The target is the flagellar assembly factor FliW.

Target sequence: MIIEETAPAQPEITSGRVFTFPVGIPGFEEYTKFCVYHKEENGVYAWWLESIAEPTITFTLVDPTVYDLHYELRLSDEEQQILQADNAETCAVFMMLSKKDEDGSGSTKLSANIAGPLVINLESQMGMQKVITGNSGSVSVIEN

Starting binder sequence: GKSGLRISQKFTKEQAKILLKEISNPEVAKNFKKKDYKELKKALKNIIEGKDEKESRKKIKEILKKMIKENPDKASGILSLIFFILL

Folding the sequences together gives this model.
């Protein structure tokens, strides 16, 4: 008895759910397609990218202002091409986070990649990790 | 002088247009209560028109937060990231 056969059902790839990183994320260049997920527990929100091809590949996103940081990024012509960005107002900046495992003292130690934020063009749904070097952007601490 | 796009961390008129387009999808629209959906669309249009921006941003944030809390598995990636931006 042959019930199911051939190709599996295509994953739900709709314009509103999949973000494409055409050059990937450094160290994980082979994973170019991600979904964004979030969850809320006790009033605390978490966001992450999850690779469609390999769901164990995830990247946690945080708001830079949690660390009193502001980004002002200048996209090169190549970066604008990658993001398909004609308008800065469609783009958003997110910080990626890694967690340090060795401390259980009641507060989680978090390591943020300050020099390598993510830029996502919400209109095109293209993203990249932008490594800040030289004059390509600045990070400032918010002070009164 | 190099041409380039400068990106900042704020909710923009173009992002409001993107969200308005996203919620026009019936599969997204159905996840909102009818009253909330009408108020969300009005608030987004206000942002796009450059009026009542502070109050409209607050309303958008409140409505998205409510919908996401009640339907955590229904937020699209675009909607989820715009909610992130608004927090």
């Amino acid at each position: 008895m042959i019930i199911e056969e051939t190709a599996p059902a295509q994953p739900e790839i709709t314009s509103g759910r999949v973000f494409t990183f055409p050059v990937g994320i450094p160290g994980f260049e082979e994973y170019t397609k991600f979904c964004v997920y979030h969850k809320e527990e006790n009033g605390v929100y978490a966001w992450w990218l999850e690779s469609i091809a390999e769901p164990t590949i995830t990247f946690t996103l945080v708001d830079p202002t949690v660390y009193d940081l502001h980004y002002e990024l200048r996209l090169s012509d190549e970066e604008q091409q990658i993001l398909q960005a004609d308008n800065a107002e469609t783009c958003a900046v997110f910080m990626m986070l890694s967690k340090k495992d060795e401390d259980g003292s009641g507060s989680t130690k978090l390591s943020a990649n300050i020099a390598g934020p993510l830029v996502i063009n919400l209109e095109s749904q293209m993203g990249m990790q932008k490594v800040i070097t030289g004059n390509s952007g600045s990070v400032s601490v918010i002070e009164n | 002088g190099k041409s380039g796009l400068r990106i900042s961390q704020k909710f923009t008129k173009e992002q409001a247009k993107i969200l308005l387009k996203e919620i026009s999808n019936p599969e997204v629209a159905k996840n909102f209560k009818k009253k909330d959906y009408k108020e969300l669309k009005k608030a987004l249009k206000n942002i796009i028109e450059g009026k009542d921006e502070k109050e409209s941003r607050k309303k958008i944030k409140e409505i998205l937060k409510k919908m996401i809390k009640e339907n955590p598995d229904k937020a699209s990636g675009i909607l989820s990231l715009i909610f992130f931006i608004l927090l």

Every structure and binding effect described here is computed rather than measured.

After S80G, the binder is predicted to hold the target far more loosely than the parent sequence, the best design so far. Binder S80 hydrogen-bonds to target H38 and W47, whereas the glycine candidate cannot be placed reliably. Losing the hydroxyl and loosening the helix may both contribute.

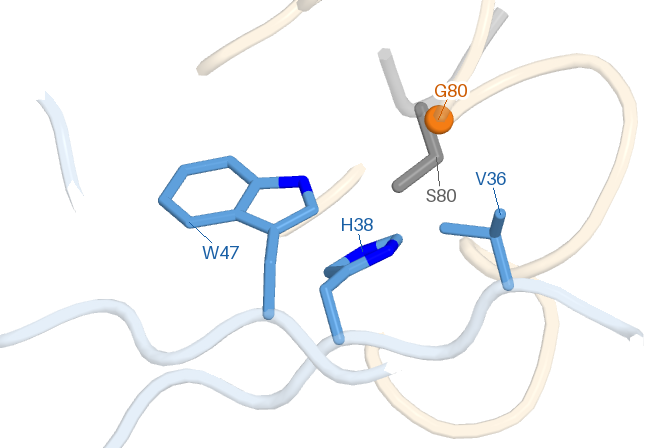
S80G overlaid on the parent pose, with the old side chain gray, the new residue orange and target V36, H38 and W47 blue. Only one of the repeated predictions is pictured each time, with dashes for its possible hydrogen bonds; the text follows the consensus of the predictions, so the two can differ.

The candidate with I18M, I68S and S76Q looks like a large step backward in the prediction. Binder I18 rests on target T90, L122 and E123, I68 meets target H38, and S76 grazes target G16 and R17. The new pose is uncertain, and no single replacement can be blamed.

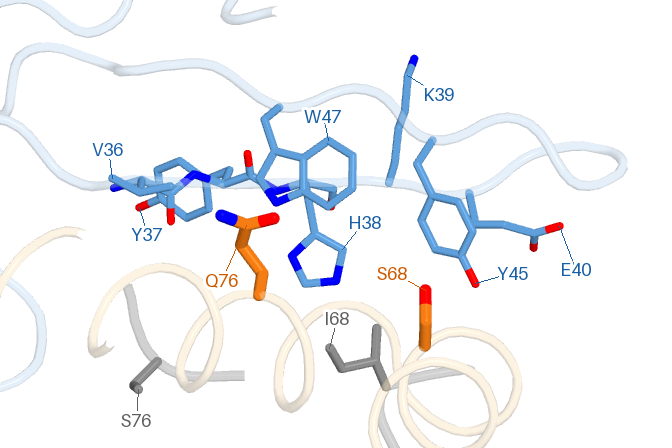
S76Q and I68S on the parent pose, near target H38, Y45 and W47.

Compared with the parent sequence, the E22D and I85V candidate is computed to bind far worse. Binder E22 hardly reaches the target, while I85 sits against target A92 and F94. Valine may be too short there, but no dependable pose separates the two effects.

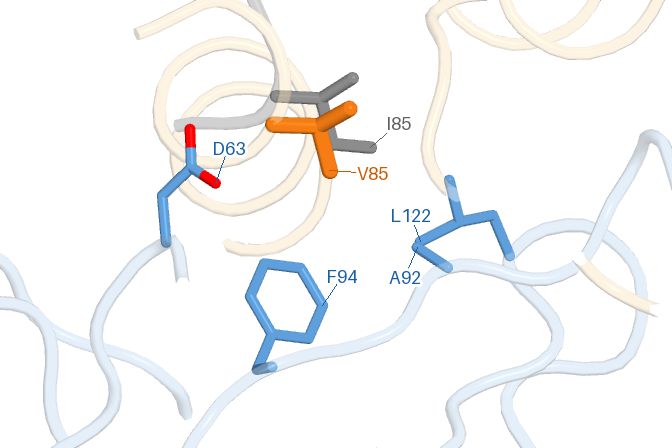
I85V beside target A92, F94 and L122.

With S8M applied, predicted binding is greatly reduced. Binder S8, on a strand, only brushes target Y71, and the methionine candidate has no clear placement. The contacts do not explain this loss.

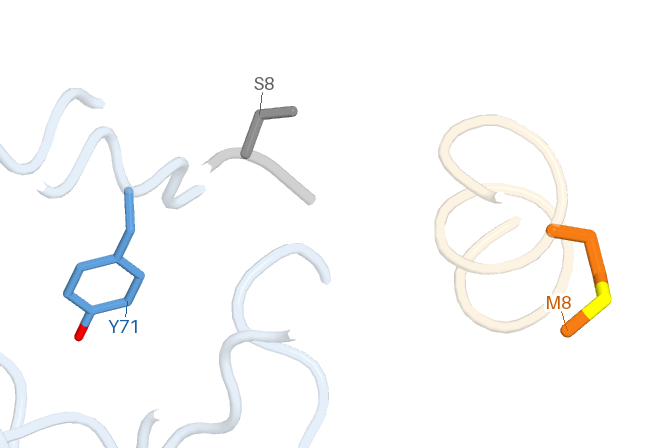
S8M on the parent pose, beside target Y71.

Versus the parent sequence, the Q9R, K74M and L81D candidate is expected to be much the weaker binder. Binder Q9 hydrogen-bonds to the backbone of target Y71, K74 skims target R17, and L81 nestles among target F19, V36, F94, I120 and L122. Charge in that hydrophobic pocket is a likely cause, though the pose is unresolved and the replacements come together.

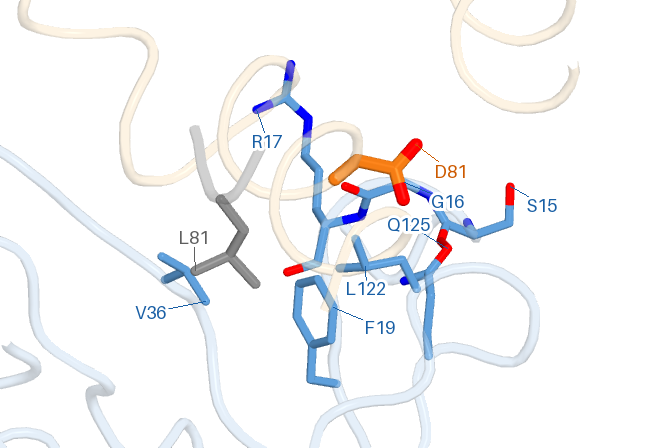
L81D on the parent pose, near target F19, V36 and L122.

After I78D, the modelled grip is far looser than the parent's. Binder I78 lies against target G16 and Q125, while the aspartate candidate finds no convincing position. A carboxylate may be costly to shield from water here.

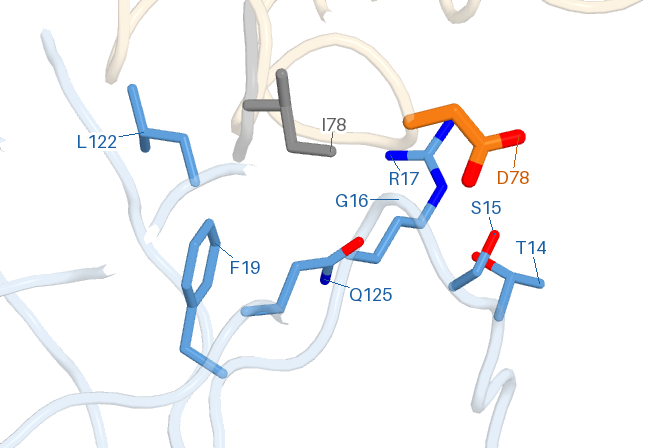
I78D on the parent pose, near target G16, R17 and Q125.

Together, I18V, S80N and L81Y look like a major predicted setback, and leave the pose in doubt. They alter the binder's packing near target T90, its hydrogen bonds to target H38 and W47, and its fit in the F19 pocket, respectively. Any of these could be responsible.

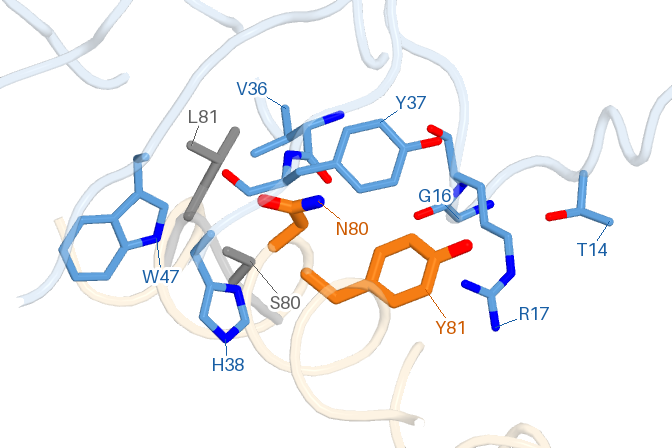
L81Y and S80N on the parent pose, near target V36, H38 and W47.

The E14M, S76W and F84V candidate is judged far worse than the parent in computed binding. Binder E14 touches target E89 and T90, S76 is peripheral, and F84 covers a target patch including W47, L61 and F94. Losing that aromatic ring plausibly hurts, although no trustworthy pose confirms it.

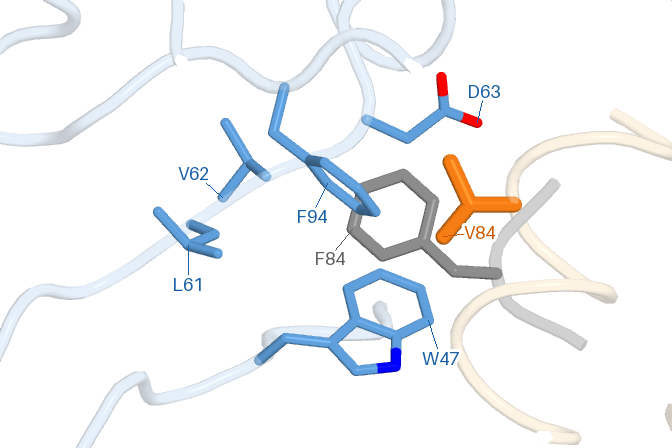
F84V facing target W47, L61 and F94.

With I7T in place, binding is expected to fall sharply. Binder I7 pairs its backbone with target L73 and tucks its side chain against target L75, C91 and V93. The candidate's placement is unreliable, but a hydroxyl probably suits this nonpolar site poorly.

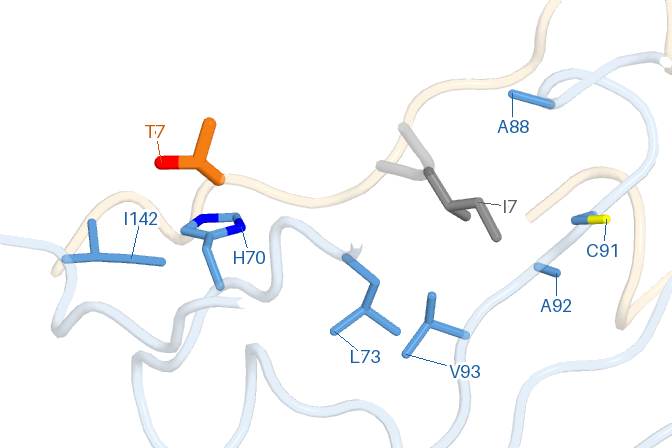
I7T on the parent pose, near target L73, C91 and V93.

Against the parent sequence, the E22D and L81F candidate is predicted to be far weaker. Binder D22 gains a salt bridge to target R17, and F81 keeps leucine's partners while adding target L61. However, binder S80 loses a hydrogen bond to target W47, and I78 leaves target Q125. The larger ring may displace the helix.

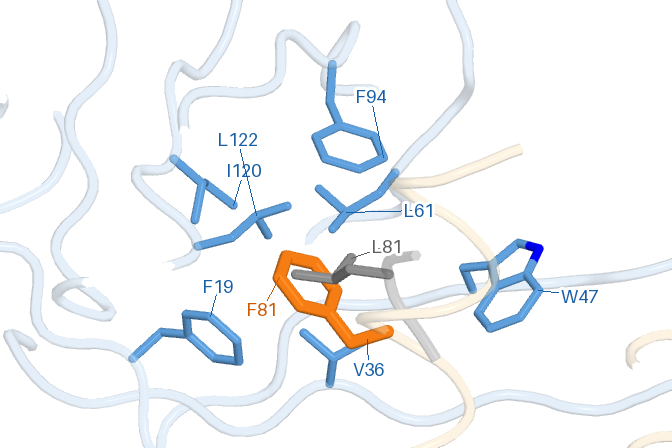
L81F among target F19, L61, F94 and L122.

After I78W and L81M, the binder is modelled as holding on far more loosely. Its W78 keeps no steady contact where isoleucine meets target G16 and Q125, and M81 retains only target F19 and L122 from leucine's pocket. The helix seems less well seated.

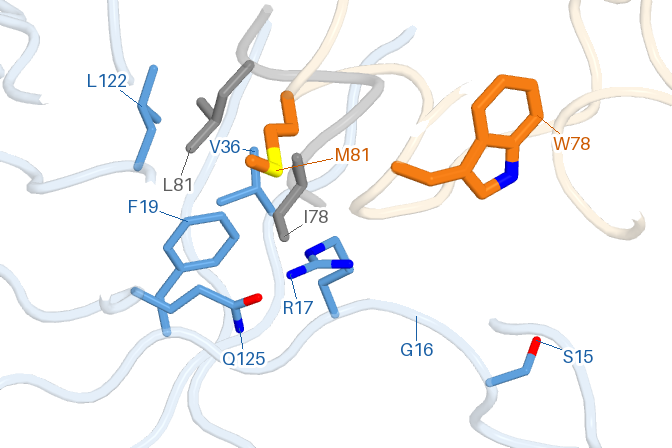
L81M and I78W near target G16, F19, L122 and Q125.

The I18F and I68A candidate looks like a long step backward in predicted binding, with no credible pose. Phenylalanine may crowd target T90, L122 and E123, or alanine may give up the packing against target H38.

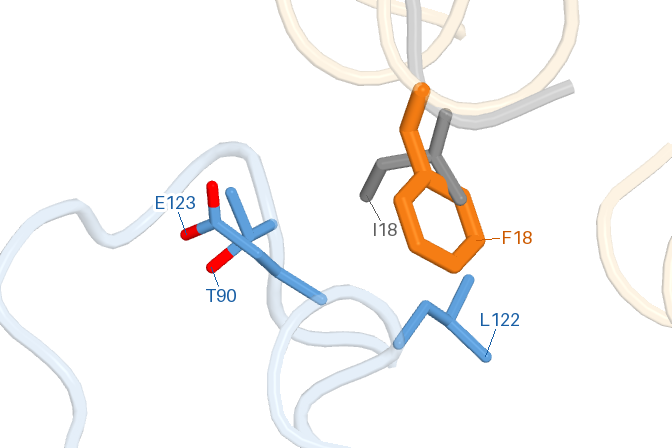
I18F on the parent pose, beside target T90, L122 and E123.

Set against the parent sequence, the L81F and F83Y candidate is computed to bind worse. Binder F81 adds target W47 and L61 to its pocket contacts, but Y83 only grazes target Y45, where F83 leans on both Y45 and W47. Again, extra contacts at position 81 do not bring a better result.

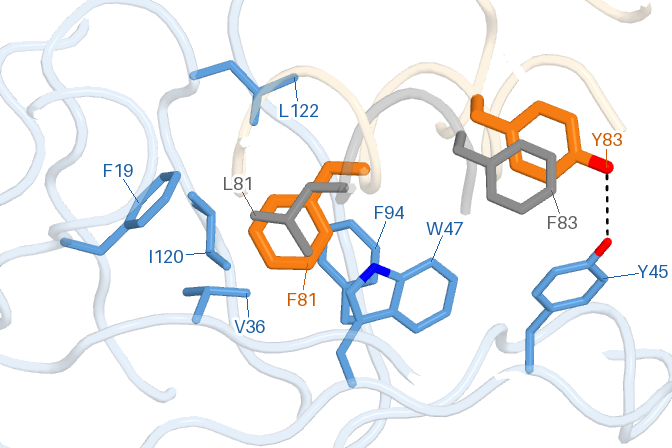
L81F and F83Y near target F19, Y45, W47 and F94.

With E14N and I78M applied, predicted binding drops steeply. Binder N14 exchanges a like-charge approach to target E89 for a hydrogen bond, and M78 still touches target Q125 while bonding to G16 through the backbone. These contacts look reasonable and leave the loss unexplained.

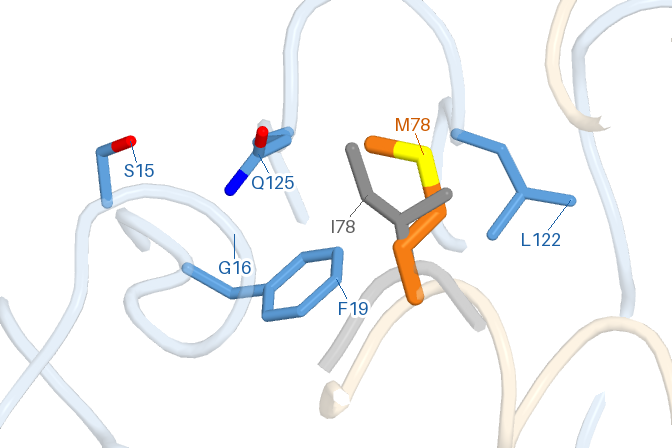
I78M beside target G16 and Q125.

Versus the parent sequence, E14W is expected to give the weaker binder. Tryptophan removes the like-charge pairing with target E89 and shifts packing from target T90 to N87. Relieving that repulsion is apparently not enough.

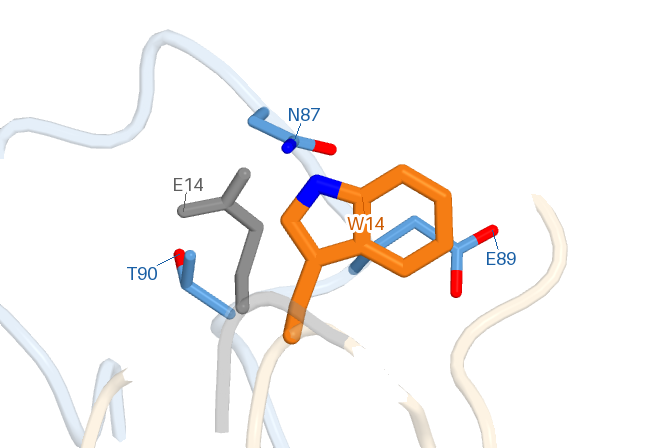
E14W beside target N87, E89 and T90.

After I85K, the predicted hold is far looser and the pose indeterminate. Lysine presumably brings unwelcome charge to target A92 and F94, where isoleucine packs. The starting design is still the parent sequence.

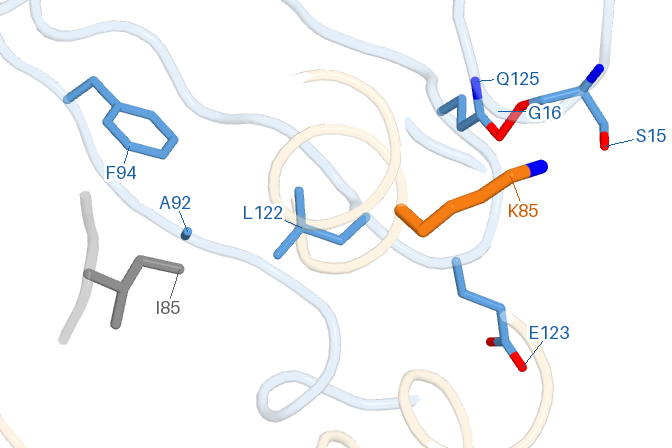
I85K on the parent pose, near target A92, F94 and L122.

The I7V candidate looks like an improvement in the prediction. Binder V7 keeps the backbone bond to target L73 and the packing against L75, C91 and V93, and adds target A88 and A92. Elsewhere, binder A75 gains a backbone hydrogen bond to target R17. The smaller side chain may let the strand settle closer. Since similarly shaped threonine fares badly, staying nonpolar appears to matter. I7V is carried forward.

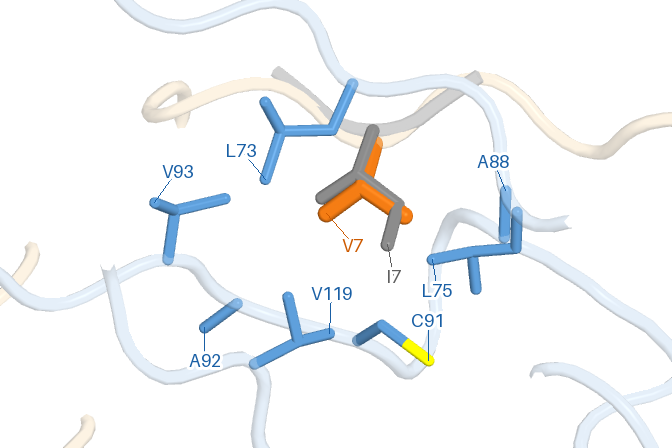
I7V among target L73, L75, A88, C91 and V93.

Compared with this new parent sequence, the L5N and Q9N candidate is computed to bind better. Binder N5 gives up leucine's packing around target L75, Q80 and A88, but keeps the backbone pairing with L75 and adds a side-chain hydrogen bond to that backbone. Binder N9 retains the bond to target Y71 and adds others to target H70 and the L69 backbone, while binder G4 now pairs with target A88. Short amides may suit these exposed backbone groups, though neither replacement is tested alone. Both are kept.

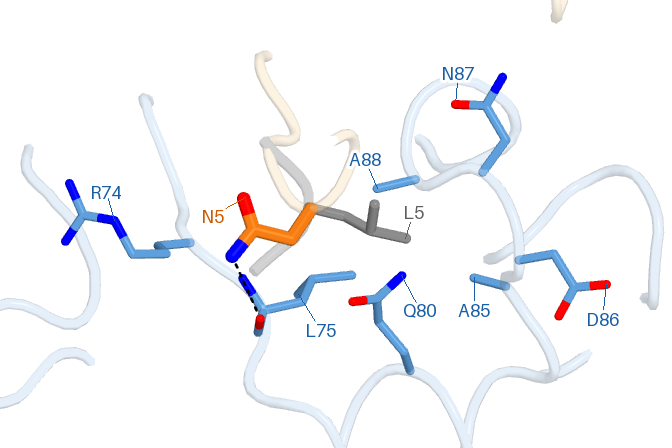
L5N near target L75, Q80 and A88.

With S8R, N71Y and A75K applied, predicted binding is enhanced over that parent. Binder R8 forms a salt bridge with target E72, which serine only brushes. Binder Y71 makes a backbone hydrogen bond to target H38, where asparagine has no lasting contact. Binder K75 loses alanine's backbone bond to target R17 and merely skims target I13 and T14. The charge pair is an appealing explanation, but a rearranged loop could also contribute. All three replacements are kept.

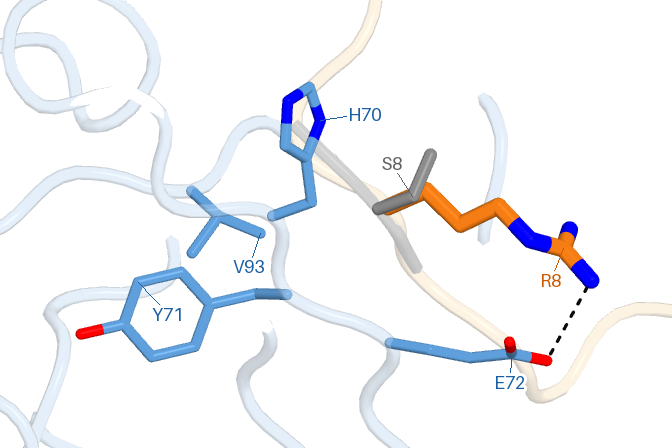
S8R beside target H70, Y71, E72 and V93.

The best design overall carries L5N, I7V, S8R, Q9N, N71Y and A75K. It is predicted to bind far better than the start, with a confidently modelled interface.

Final binder sequence: GKSGNRVRNKFTKEQAKILLKEISNPEVAKNFKKKDYKELKKALKNIIEGKDEKESRKKIKEILKKMIKEYPDKKSGILSLIFFILL

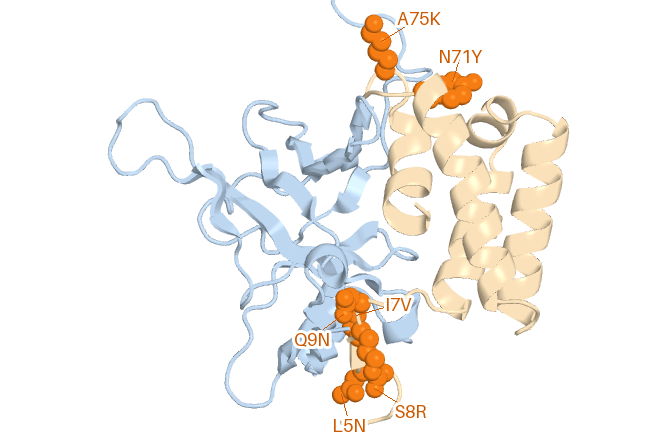
The final complex, with the target pale blue, the binder pale orange and side chains that differ from the start as orange spheres.

The predictions favor a binder strand that pairs with the backbone of target L73 and L75, with a small, nonpolar valine at position 7 facing target A88, C91 and V93. Around it, they favor asparagines at binder positions 5 and 9 to bond with target backbone, and arginine at 8 opposite target E72, although these are supported only in combinations. The same caution applies to binder Y71 and K75, in the loop that runs past target H38 and E40.

They also favor leaving the binder's helical contacts as they start: I18 against target T90 and L122, I78 near target R17, a small hydrogen-bonding S80 at target H38, and L81 against target F19. Aromatic F83 and F84 and aliphatic I85 on the binder cover the target's hydrophobic surface around W47 and F94. The predictions argue against charge at binder positions 78 and 85, glycine at 80, threonine at 7, methionine at 8 and tryptophan at 14. Every candidate that replaces L81 also fares worse, always alongside other changes, so leucine remains the best-supported choice there.